# Antibody mutations against an Actinocorallia cupin domain-containing protein

Target, the cupin domain-containing protein: MSFVVHVADAVLEASGDGTAAAVLHEAGGVERGIWEIEPGTATDIEADEIFVVIEGRATIVIEDGPTLEVGPGDVCVFDKGARTTWHVHERLRKVYQITGSGG

Starting Fv, numbered sequentially along each chain: VH: EVQLQQSGPELVKPGASVKISCKASGYFSRRQLINWMKQSPEKSLEWIGEILMSEGKTTDNQKFKAKATLTVDKSSSTAYMQLKSLTSEDSAVYYCARNMPYYWGQGTSVTVSS VL: DIVLTQSPASLAVSLGQRATISCRASESLTRDGVTFLQWYQQKPGQPPKVLIYAGSYLESGVPARFSGSGSGTDFSLNIHPVEEDDIAMYFCQQLRKLPFTFGGGTKLEIK

Predicted starting complex, target first:
């Protein structure tokens, strides 16, 4: 199905923990959506992922890897299994594609 | 709104095993990372390990490797921790958490008494 | 493992005064300008709650009388002015390296 979403106006489902998301499309082990996080520090193990930042700013520290600074218009790529710590400076909204979600 | 619901208190005998559940609710990605912590009666906190909901992949604190086994049931969005060969030193409140450091479950009290 | 040495273990402070809690790490908790230290408050029967993230940033909804400072290996949590609602356990915690570790805790009482 073909459609358009204006990312800044998209309604996301809040998780109650400072994050929110909407899955826009999922097919063939590929998930695509919008995700948002409030300022803070969060740790994660990343999927095979590409995302573009629409709003906000963060510093992402990858264990045994680089430190990334991301803001609006930046594209970020994660290898599967990257251990990250996000230091979110301003509420961040991203459009993402994740592969390998055959779970 | 409750984000992580843990199973209720356990009273068990030494040498037994117990399995604690942590059910995630609300919308979330299947890629959530669940952390487990032990809080002793003296209030000290220790990180036991983590498990990735999507794959069941774990990273364990070496101190707890022989004591605790972490698993998931992805279809029910539930993480489990099994504690085995229980002694009085395992009496504690056990917490699960997601989006570490932010959201912790309510805790599960385990009491090991003879 | 990174050892966090928290002091004092117990602290009694008069209402309206300042409480200062120290946390010292065995290795630096700062990398590329990011500090991997959190402060938690824990009231009886409740899970820990984040007060301060990344060493010095106030979590949303936390009163401004809480503040965090420090970098590298030496960190402090300040509460000023101390109020009755602040009676709790306080913990520091690092997210710099696995295994994640906690300070031993500080019990704050009003005296």
């Amino acid at each position: 199905m073909s459609f358009v979403v204006h990312v800044a106006d998209a309604v996301l489902e809040a998780s109650g923990d400072g994050t929110a998301a909407a899955v826009l499309h999922e097919a063939g082990g590929v998930e695509r959506g919008i995700w948002e996080i409030e300022p803070g520090t969060a740790t994660d193990i990343e999927a095979d992922e590409i995302f573009v930042v629409i709003e906000g700013r963060a510093t992402i520290v990858i264990e045994d890897g680089p430190t990334l600074e991301v803001g609006p218009g930046d594209v970020c790529v994660f290898d599967k299994g990257a251990r990250t710590t996000w230091h979110v400076h301003e509420r961040l909204r991203k459009v993402y594609q994740i592969t390998g979600s055959g779970g | 709104e409750v984000q992580l619901q843990q199973s209720g208190p356990e009273l068990v005998k030494p040498g037994a095993s117990v399995k604690i559940s942590c059910k995630a609710s609300g919308y979330f990605s299947r890629r959530q990372l669940i952390n487990w912590m032990k809080q002793s009666p003296e209030k000290s906190l220790e990180w036991i390990g983590e498990i990735l909901m999507s794959e069941g992949k774990t990273t364990d604190n070496q101190k707890f490797k022989a004591k605790a086994t972490l698993t998931v049931d992805k279809s029910s969005s539930t993480a489990y921790m099994q504690l085995k060969s229980l002694t009085s030193e395992d009496s504690a409140v056990y917490y699960c958490a997601r989006n570490m450091p932010y959201y912790w479950g309510q805790g599960t009290s385990v009491t090991v008494s003879s | 493992d990174i050892v966090l040495t928290q002091s004092p273990a117990s602290l009694a402070v008069s209402l309206g005064q300042r409480a200062t809690i120290s946390c010292r790490a065995s290795e630096s908790l700062t990398r590329d300008g990011v500090t991997f230290l959190q402060w938690y408050q824990q009231k009886p029967g409740q899970p820990p709650k984040v007060l301060i993230y990344a060493g010095s940033y106030l979590e949303s909804g936390v009163p401004a009388r809480f503040s965090g400072s420090g970098s590298g290996t030496d960190f402090s949590l300040n509460i000023h002015p101390v109020e009755e609602d602040d009676i709790a356990m306080y913990f520091c915690q690092q997210l710099r390296k696995l295994p994640f570790t906690f300070g031993g805790g500080t019990k704050l009482e009003i005296k």

All structures and binding outcomes here are predictions, with no experimental measurements behind them.

## Heavy CDR3 and light CDR1

Candidate 1 changed heavy Asn99 to Ser in CDR3, where the asparagine only grazed target Ala42. Once this mutation was made, the antibody was predicted to grip more tightly than the starting Fv, and it became the working design. Ser99 formed backbone and side-chain hydrogen bonds with target Thr43, and heavy Tyr102 settled against target Ala42 and Thr43. The smaller side chain probably let the loop sit closer to this strand.

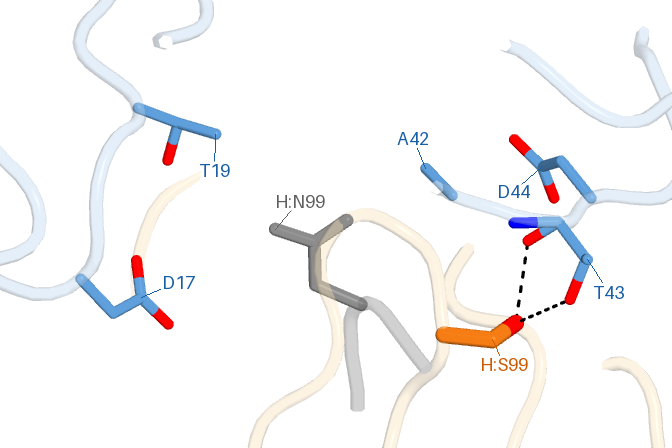
Heavy Asn99 to Ser near target Ala42, Thr43 and Asp44, with the old side chain gray, the new one orange and target residues blue. Here and below, any dashes link polar atoms that lie close in one sampled model; a bond that most other predictions lack is treated as absent in the text.

Candidate 2 changed heavy Met100 to Glu. The methionine lay against target Trp35, Ala42, Asp44 and Trp86. The mutation was flagged for a predicted affinity loss and was dropped. Glu100 lost target Trp86 and brought its negative charge near target Asp44 and Glu46. An aromatic patch with an acidic rim probably suited a neutral, hydrophobic side chain better.

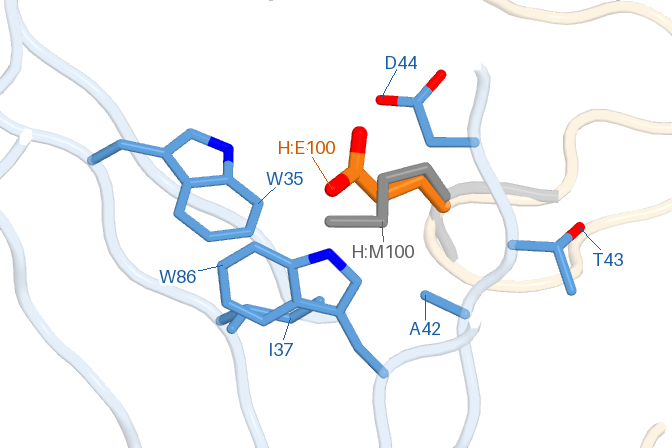
Heavy Met100 to Glu among target Trp35, Ala42, Asp44 and Trp86.

Candidate 3 changed light Arg31 to Lys in CDR1. The arginine rested on target Val61 and hydrogen-bonded to the backbone of target Ile62 and Gly65. With lysine there, predicted binding was far poorer, so arginine stayed. Only the Gly65 bond survived. Charge alone was evidently insufficient: arginine's broad guanidinium group can bridge backbone carbonyls that lysine's amine may not span.

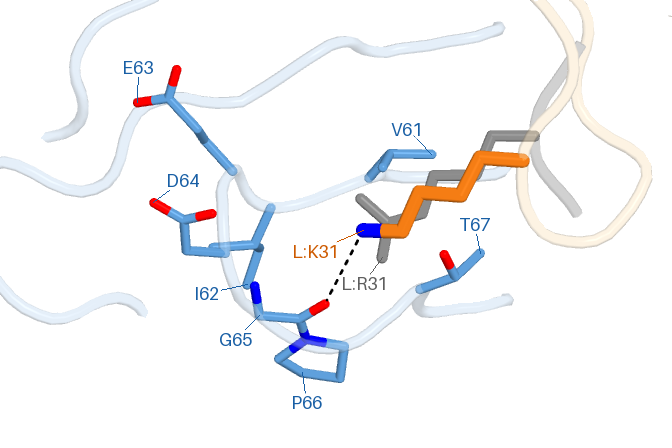
Light Arg31 to Lys beside target Val61, Ile62 and Gly65.

## The heavy loops and their light-chain neighbors

Candidate 4 changed heavy Phe28 to Asn, Leu52 to Tyr, Thr59 to Tyr and Ser99 to Gln. On the target, Phe28 had touched Trp35 and Tyr96, Leu52 had touched Ile45, and Thr59 and Ser99 had hydrogen-bonded to Arg83 and Thr43, respectively. The modelled grip was far looser than the working design's, and the set was dropped. No reliable binding geometry emerged, leaving the cause unresolved.

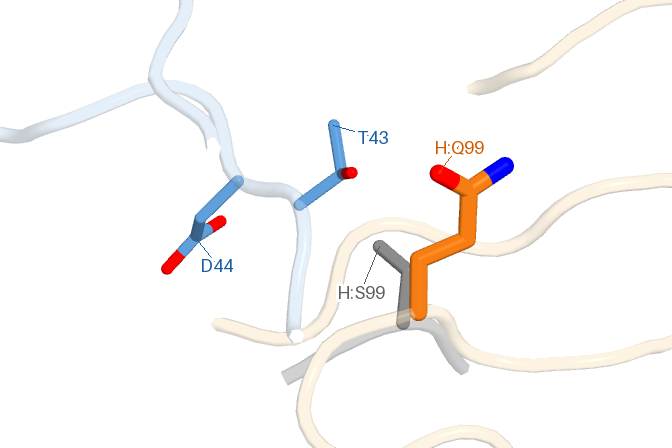
Heavy Ser99 to Gln with target Thr43 and Asp44.

Candidate 5 changed heavy Phe28 to Pro, Ser99 to Ala, Met100 to Glu and Tyr102 to Trp. Phe28 and Met100 had flanked target Trp35, while Ser99 and Tyr102 hydrogen-bonded to target Thr43. The set drew a flag for lower predicted affinity and was not kept. Pro28 shifted to target Glu13 and Ala21, Ala99 retained the backbone pairing, and Trp102 still bonded to Thr43. Glu100 lost its packing and sat near target Asp44, a plausible contributor given candidate 2.

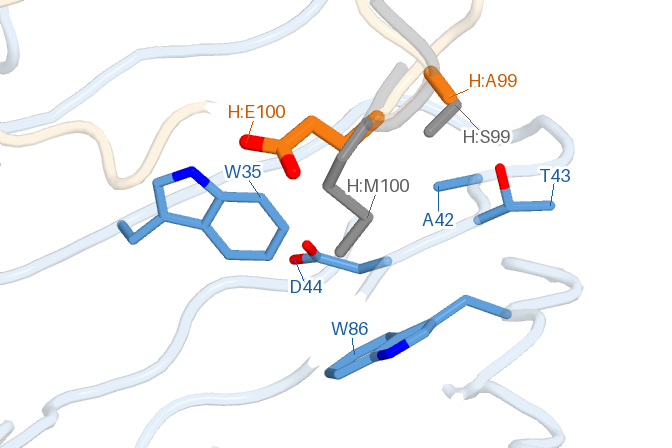
Heavy Met100 to Glu and Ser99 to Ala near target Trp35, Thr43, Asp44 and Trp86.

Candidate 6 changed heavy Phe28 to Thr, Gly56 to Ala and Met100 to Glu, plus light Arg31 to Lys. Gly56 had no lasting contact, Phe28 and Met100 met target Trp35, and Arg31 held the target backbone at Ile62 and Gly65. With these mutations, binding was expected to be much poorer, and the working design stood. Thr28 only brushed target Ser15, Glu100 again approached target Asp44, and Lys31 made neither backbone bond. The latter two mutations had each been unfavorable alone and probably contributed here.

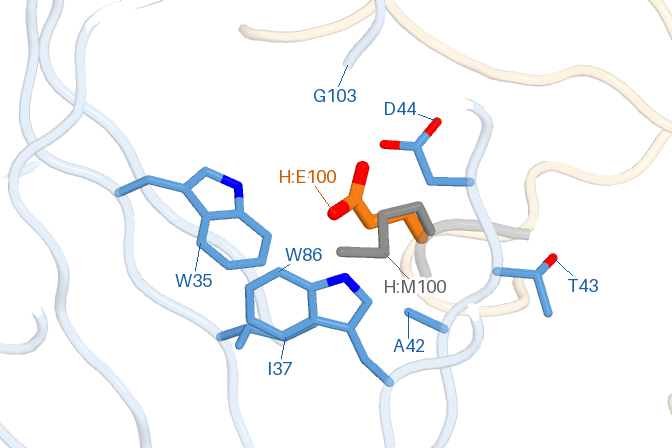
Heavy Met100 to Glu with target Trp35, Ala42, Asp44 and Trp86.

Candidate 7 changed light Phe36 to Leu in CDR1, where the ring covered target Val61 and Thr85. The mutant was predicted to hold the target more loosely and was set aside. Leu36 reached the same residues, but light Val34 lost target Thr59 and light Tyr53 lost target Pro39, while contacts to target Thr41 appeared. The ring may have filled this space better and positioned its neighbors.

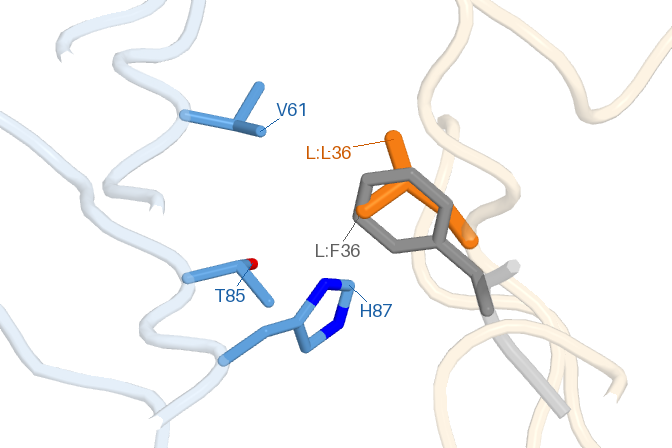
Light Phe36 to Leu against target Val61, Thr85 and His87.

Candidate 8 changed heavy Gly56 to Ala, Ser99 to Ala, Met100 to Arg and Pro101 to Arg. Gly56 had no stable partner, while the CDR3 residues had engaged target Thr43, the Trp35/Trp86 patch, and Asp17 and Thr19, respectively. The flag was for a predicted affinity loss, so none was retained. Ala99 lost the backbone pairing, Arg100 kept only target Ala42, and Arg101 found no lasting contact. Despite nearby acids, neither arginine formed a salt bridge, suggesting that fit mattered more here than charge.

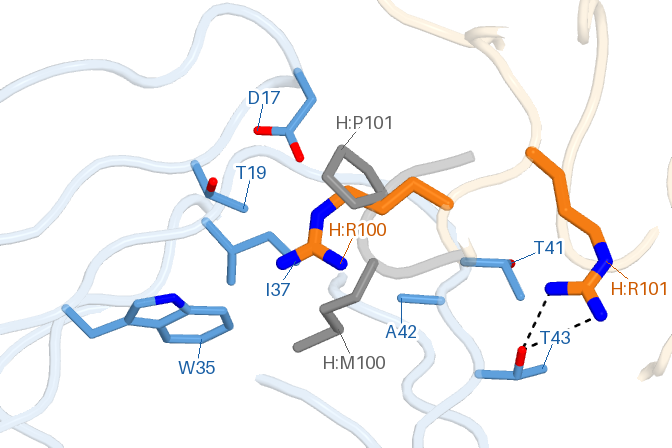
Heavy Met100 to Arg and Pro101 to Arg near target Asp17, Thr19, Trp35 and Ala42, with the old binder overlaid on the new pose.

## Light CDR3 and the Thr41 strand

Candidate 9 changed heavy Leu52 to Val and Glu55 to Gly, plus light Leu95 to Tyr and Leu98 to Arg. In order, the old residues had touched target Ile45, formed a salt bridge with target Lys80, skimmed target Thr41, Thr43 and Thr85, and leaned on target Arg83. Computed binding was far poorer, and the set was dropped. Val52 kept Ile45, Tyr95 hydrogen-bonded to Thr41, and Arg98 paired with target Glu63. However, Arg98 also sat near the like-charged Arg83, and the salt bridges to Lys80 and from heavy Glu50 to Arg83 disappeared. These costs may have outweighed the gains.

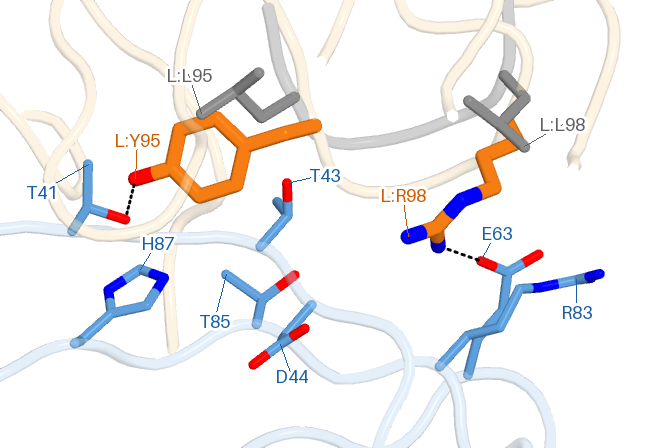
Light Leu95 to Tyr and Leu98 to Arg near target Thr41, Thr43, Glu63 and Arg83.

Candidate 10 changed light Gln38 to Lys at the end of CDR1, where glutamine made slight contact with target Thr41. Once lysine was in place, the predicted grip was much looser, so glutamine stayed. Lys38 pressed against Thr41, while heavy Tyr102 lost its packing with target Thr43. The contacts explained little, though burying a charge without a partner could have been costly.

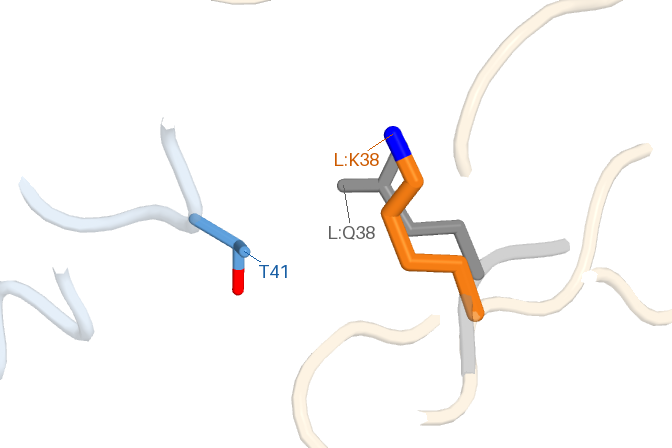
Light Gln38 to Lys beside target Thr41.

Candidate 11 changed heavy Phe28 to Asn and Tyr103 to Ser, plus light Asp32 to Tyr and Leu95 to Asn. Phe28 had met target Trp35 and Tyr96, Tyr103 had no persistent contact, Asp32 hydrogen-bonded to target Thr67, and Leu95 skimmed the target's Thr41 strand. The combination was flagged for a large predicted affinity loss and discarded. Its placement on the target was too uncertain to implicate any one mutation.

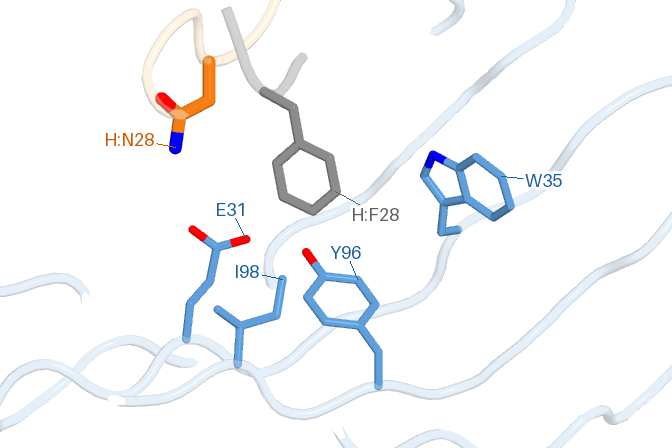
Heavy Phe28 to Asn near target Glu31, Trp35, Tyr96 and Ile98.

## The CDR2 and CDR3 loops of both chains

Candidate 12 changed heavy Glu50 to Trp, Thr58 to Val and Tyr102 to Trp, plus light Glu59 to Met. Glu50 had formed a salt bridge with target Arg83, and Tyr102 lay along target Thr41 to Thr43, hydrogen-bonding to the latter. The other two had no stable contacts. With these mutations, binding was predicted to be better, and this became the working design. Trp50 covered target Thr43 and Ile45, Val58 remained unengaged, Trp102 touched its strand only lightly, and Met59 brushed target Pro39 and Gly40. Light Phe100 gained target Thr43 and light Arg96 paired with target Glu63, although heavy Ser99 lost its bond to the Thr43 side chain. Added hydrophobic coverage and the new salt bridge may have helped, but no mutation could be credited individually.

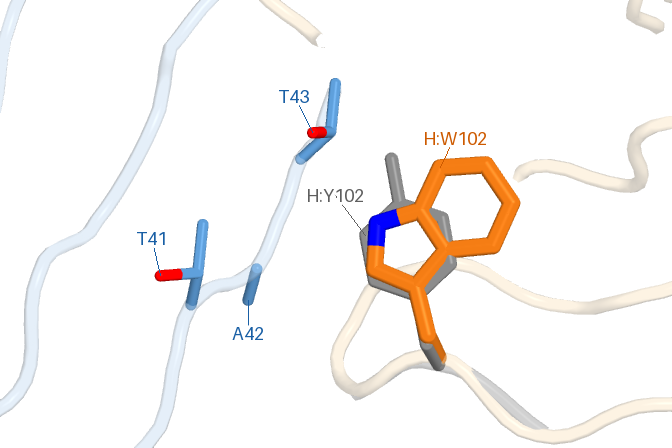
Heavy Tyr102 to Trp along target Thr41, Ala42 and Thr43.

Candidate 13 changed heavy Tyr103 to Gln, plus light Tyr53 to Leu, Tyr57 to Glu and Phe100 to Leu. Tyr103 now touched target Asp17, framework Tyr53 covered target Pro39, Gly40 and His87, Tyr57 also met His87, and Phe100 lay on target Thr43. The antibody was predicted to grip far more loosely than the new working design, which was kept. No dependable complex was obtained. Removing so many aromatic rings plausibly stripped away too much packing surface.

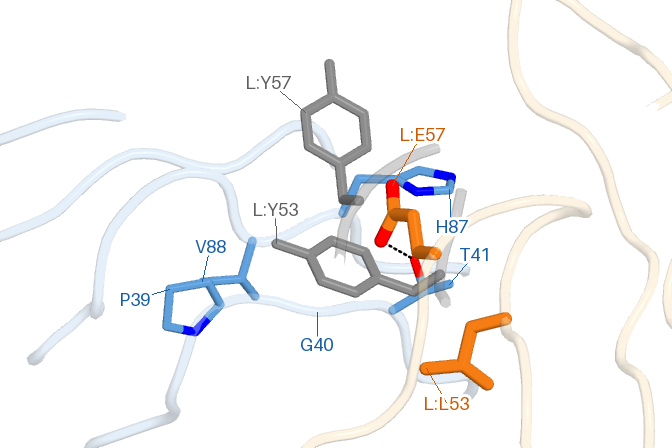
Light Tyr53 to Leu and Tyr57 to Glu around target Pro39, Gly40 and His87.

## The CDR1 loops

Candidate 14 changed light Asp32 to Asn. The aspartate sat against target Thr67 and hydrogen-bonded to it. This mutation was flagged for a large drop in predicted affinity and was not adopted. Asn32 scarcely reached Thr67, and light Arg31, Val34 and Tyr53 lost packing with target Val61, Thr59 and His87, respectively. Despite new hydrogen bonds elsewhere, the result suggested that the carboxylate, a stronger acceptor than an amide, anchored this loop.

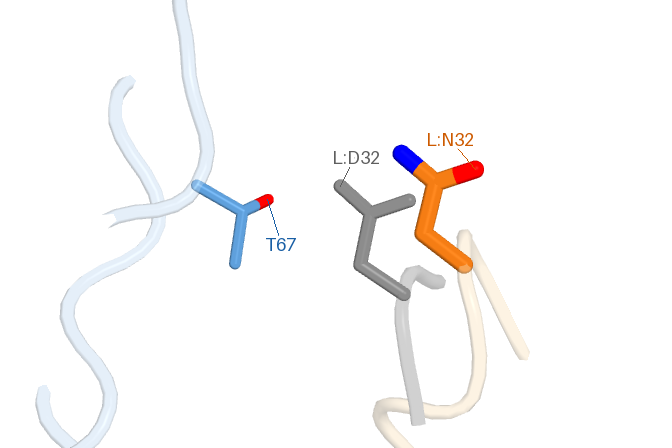
Light Asp32 to Asn beside target Thr67.

Candidate 15 changed heavy Phe28 to Pro alone, replacing the ring that touched target Trp35 and Tyr96. Predicted binding was comparable, and the working design stayed unchanged. Pro28 made no lasting contact and heavy Arg31 lost its salt bridge to target Glu31, but heavy Tyr27 gained a backbone hydrogen bond to target Ser15. The phenylalanine appeared dispensable, perhaps because the loop could resettle.

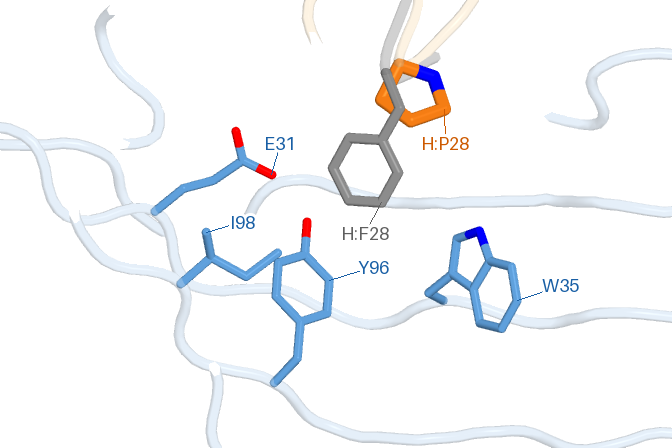
Heavy Phe28 to Pro near target Glu31, Trp35 and Tyr96.

Candidate 16 changed heavy Tyr27 to Asn. The tyrosine lay on target Ala21 and Val23 and hydrogen-bonded to target Glu31 and Tyr96. With asparagine, the modelled grip was about as tight, so the mutation was not carried forward. Asn27 kept Ala21 and hydrogen-bonded to target Ser15 and the backbone of target Glu13. The new polar contacts apparently offset the lost ones.

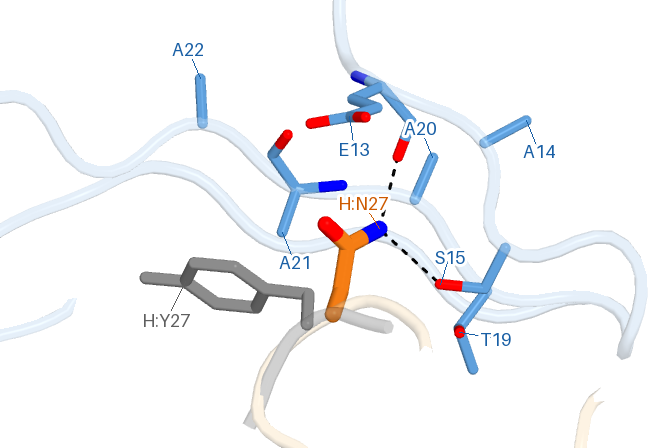
Heavy Tyr27 to Asn near target Glu13, Ser15 and Ala21.

Candidate 17 changed heavy Tyr27 to Gly, Trp50 to Thr and Tyr103 to Ser, plus light Val34 to Leu. On the target, Tyr27 had covered Ala21 and Val23, Trp50 Thr43 and Ile45, Tyr103 Asp17, and Val34 Thr59, Val61 and His87. The flag was for a large predicted affinity loss, and the set was dropped. Gly27 and Thr50 lost contact, Leu34 lost Val61, and Ser103 gained a hydrogen bond to Asp17. The combined loss of packing probably dominated.

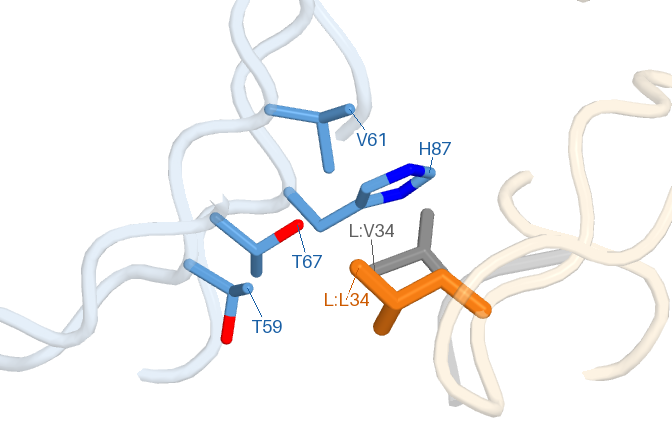
Light Val34 to Leu among target Thr59, Val61 and His87.

## Heavy CDR3 at target Thr43

Candidate 18 changed heavy Ser99 back to Asn, where serine hydrogen-bonded to the backbone of target Thr43. With this reversion, binding was expected to be far poorer, so serine stayed. Asn99 kept the Thr43 contacts, but heavy Phe28, Leu52 and Met100 lost target Tyr96, Ile45 and Trp86, respectively. Together with candidate 1, this suggested that serine's small size helped the surrounding loops seat, beyond any hydrogen bonding.

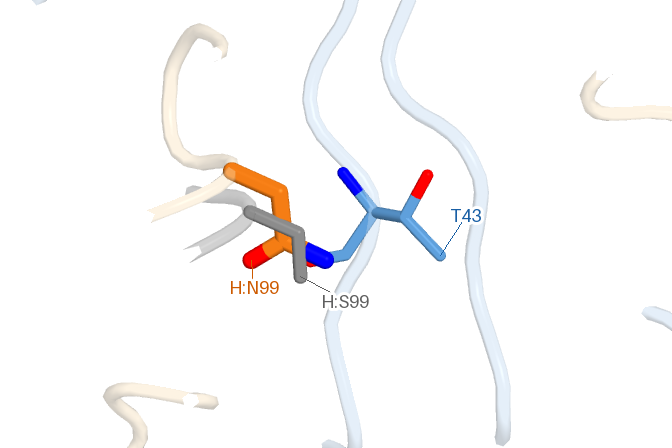
Heavy Ser99 to Asn beside target Thr43.

## What the predictions favor

The best design was candidate 12, carrying heavy Asn99 to Ser, Glu50 to Trp, Thr58 to Val and Tyr102 to Trp, plus light Glu59 to Met. Its interface was modelled with confidence, and its predicted binding was far better than the starting Fv's.

Final sequence: VH: EVQLQQSGPELVKPGASVKISCKASGYFSRRQLINWMKQSPEKSLEWIGWILMSEGKVTDNQKFKAKATLTVDKSSSTAYMQLKSLTSEDSAVYYCARSMPWYWGQGTSVTVSS VL: DIVLTQSPASLAVSLGQRATISCRASESLTRDGVTFLQWYQQKPGQPPKVLIYAGSYLMSGVPARFSGSGSGTDFSLNIHPVEEDDIAMYFCQQLRKLPFTFGGGTKLEIK

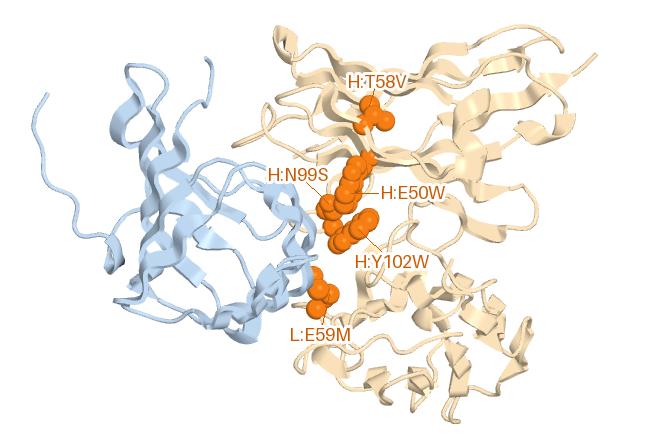
The final complex, with the target pale blue, the antibody pale orange and side chains that differ from the start as orange spheres.

The predictions favored a small serine at heavy 99 against target Thr43 and a hydrophobic methionine at heavy 100 against target Trp35 and Trp86. In the light chain, they favored Arg31 for the target backbone at Ile62 and Gly65, Asp32 for target Thr67, and aromatic Phe36 over target Val61 and Thr85. Heavy Trp50 over target Thr43 and Ile45, and light Tyr53 and Tyr57 around target His87, were supported only by grouped mutations. Heavy 27 and 28 were more forgiving, accepting Asn and Pro, respectively.

The predictions disfavored charge at heavy 100, especially an acid near target Asp44, as well as lysine at light 38 and removing several aromatic rings together. Even conservative swaps at light 31, 32 and 36 weakened predicted binding, suggesting that this target wants closely matched side-chain shapes and hydrogen-bond partners.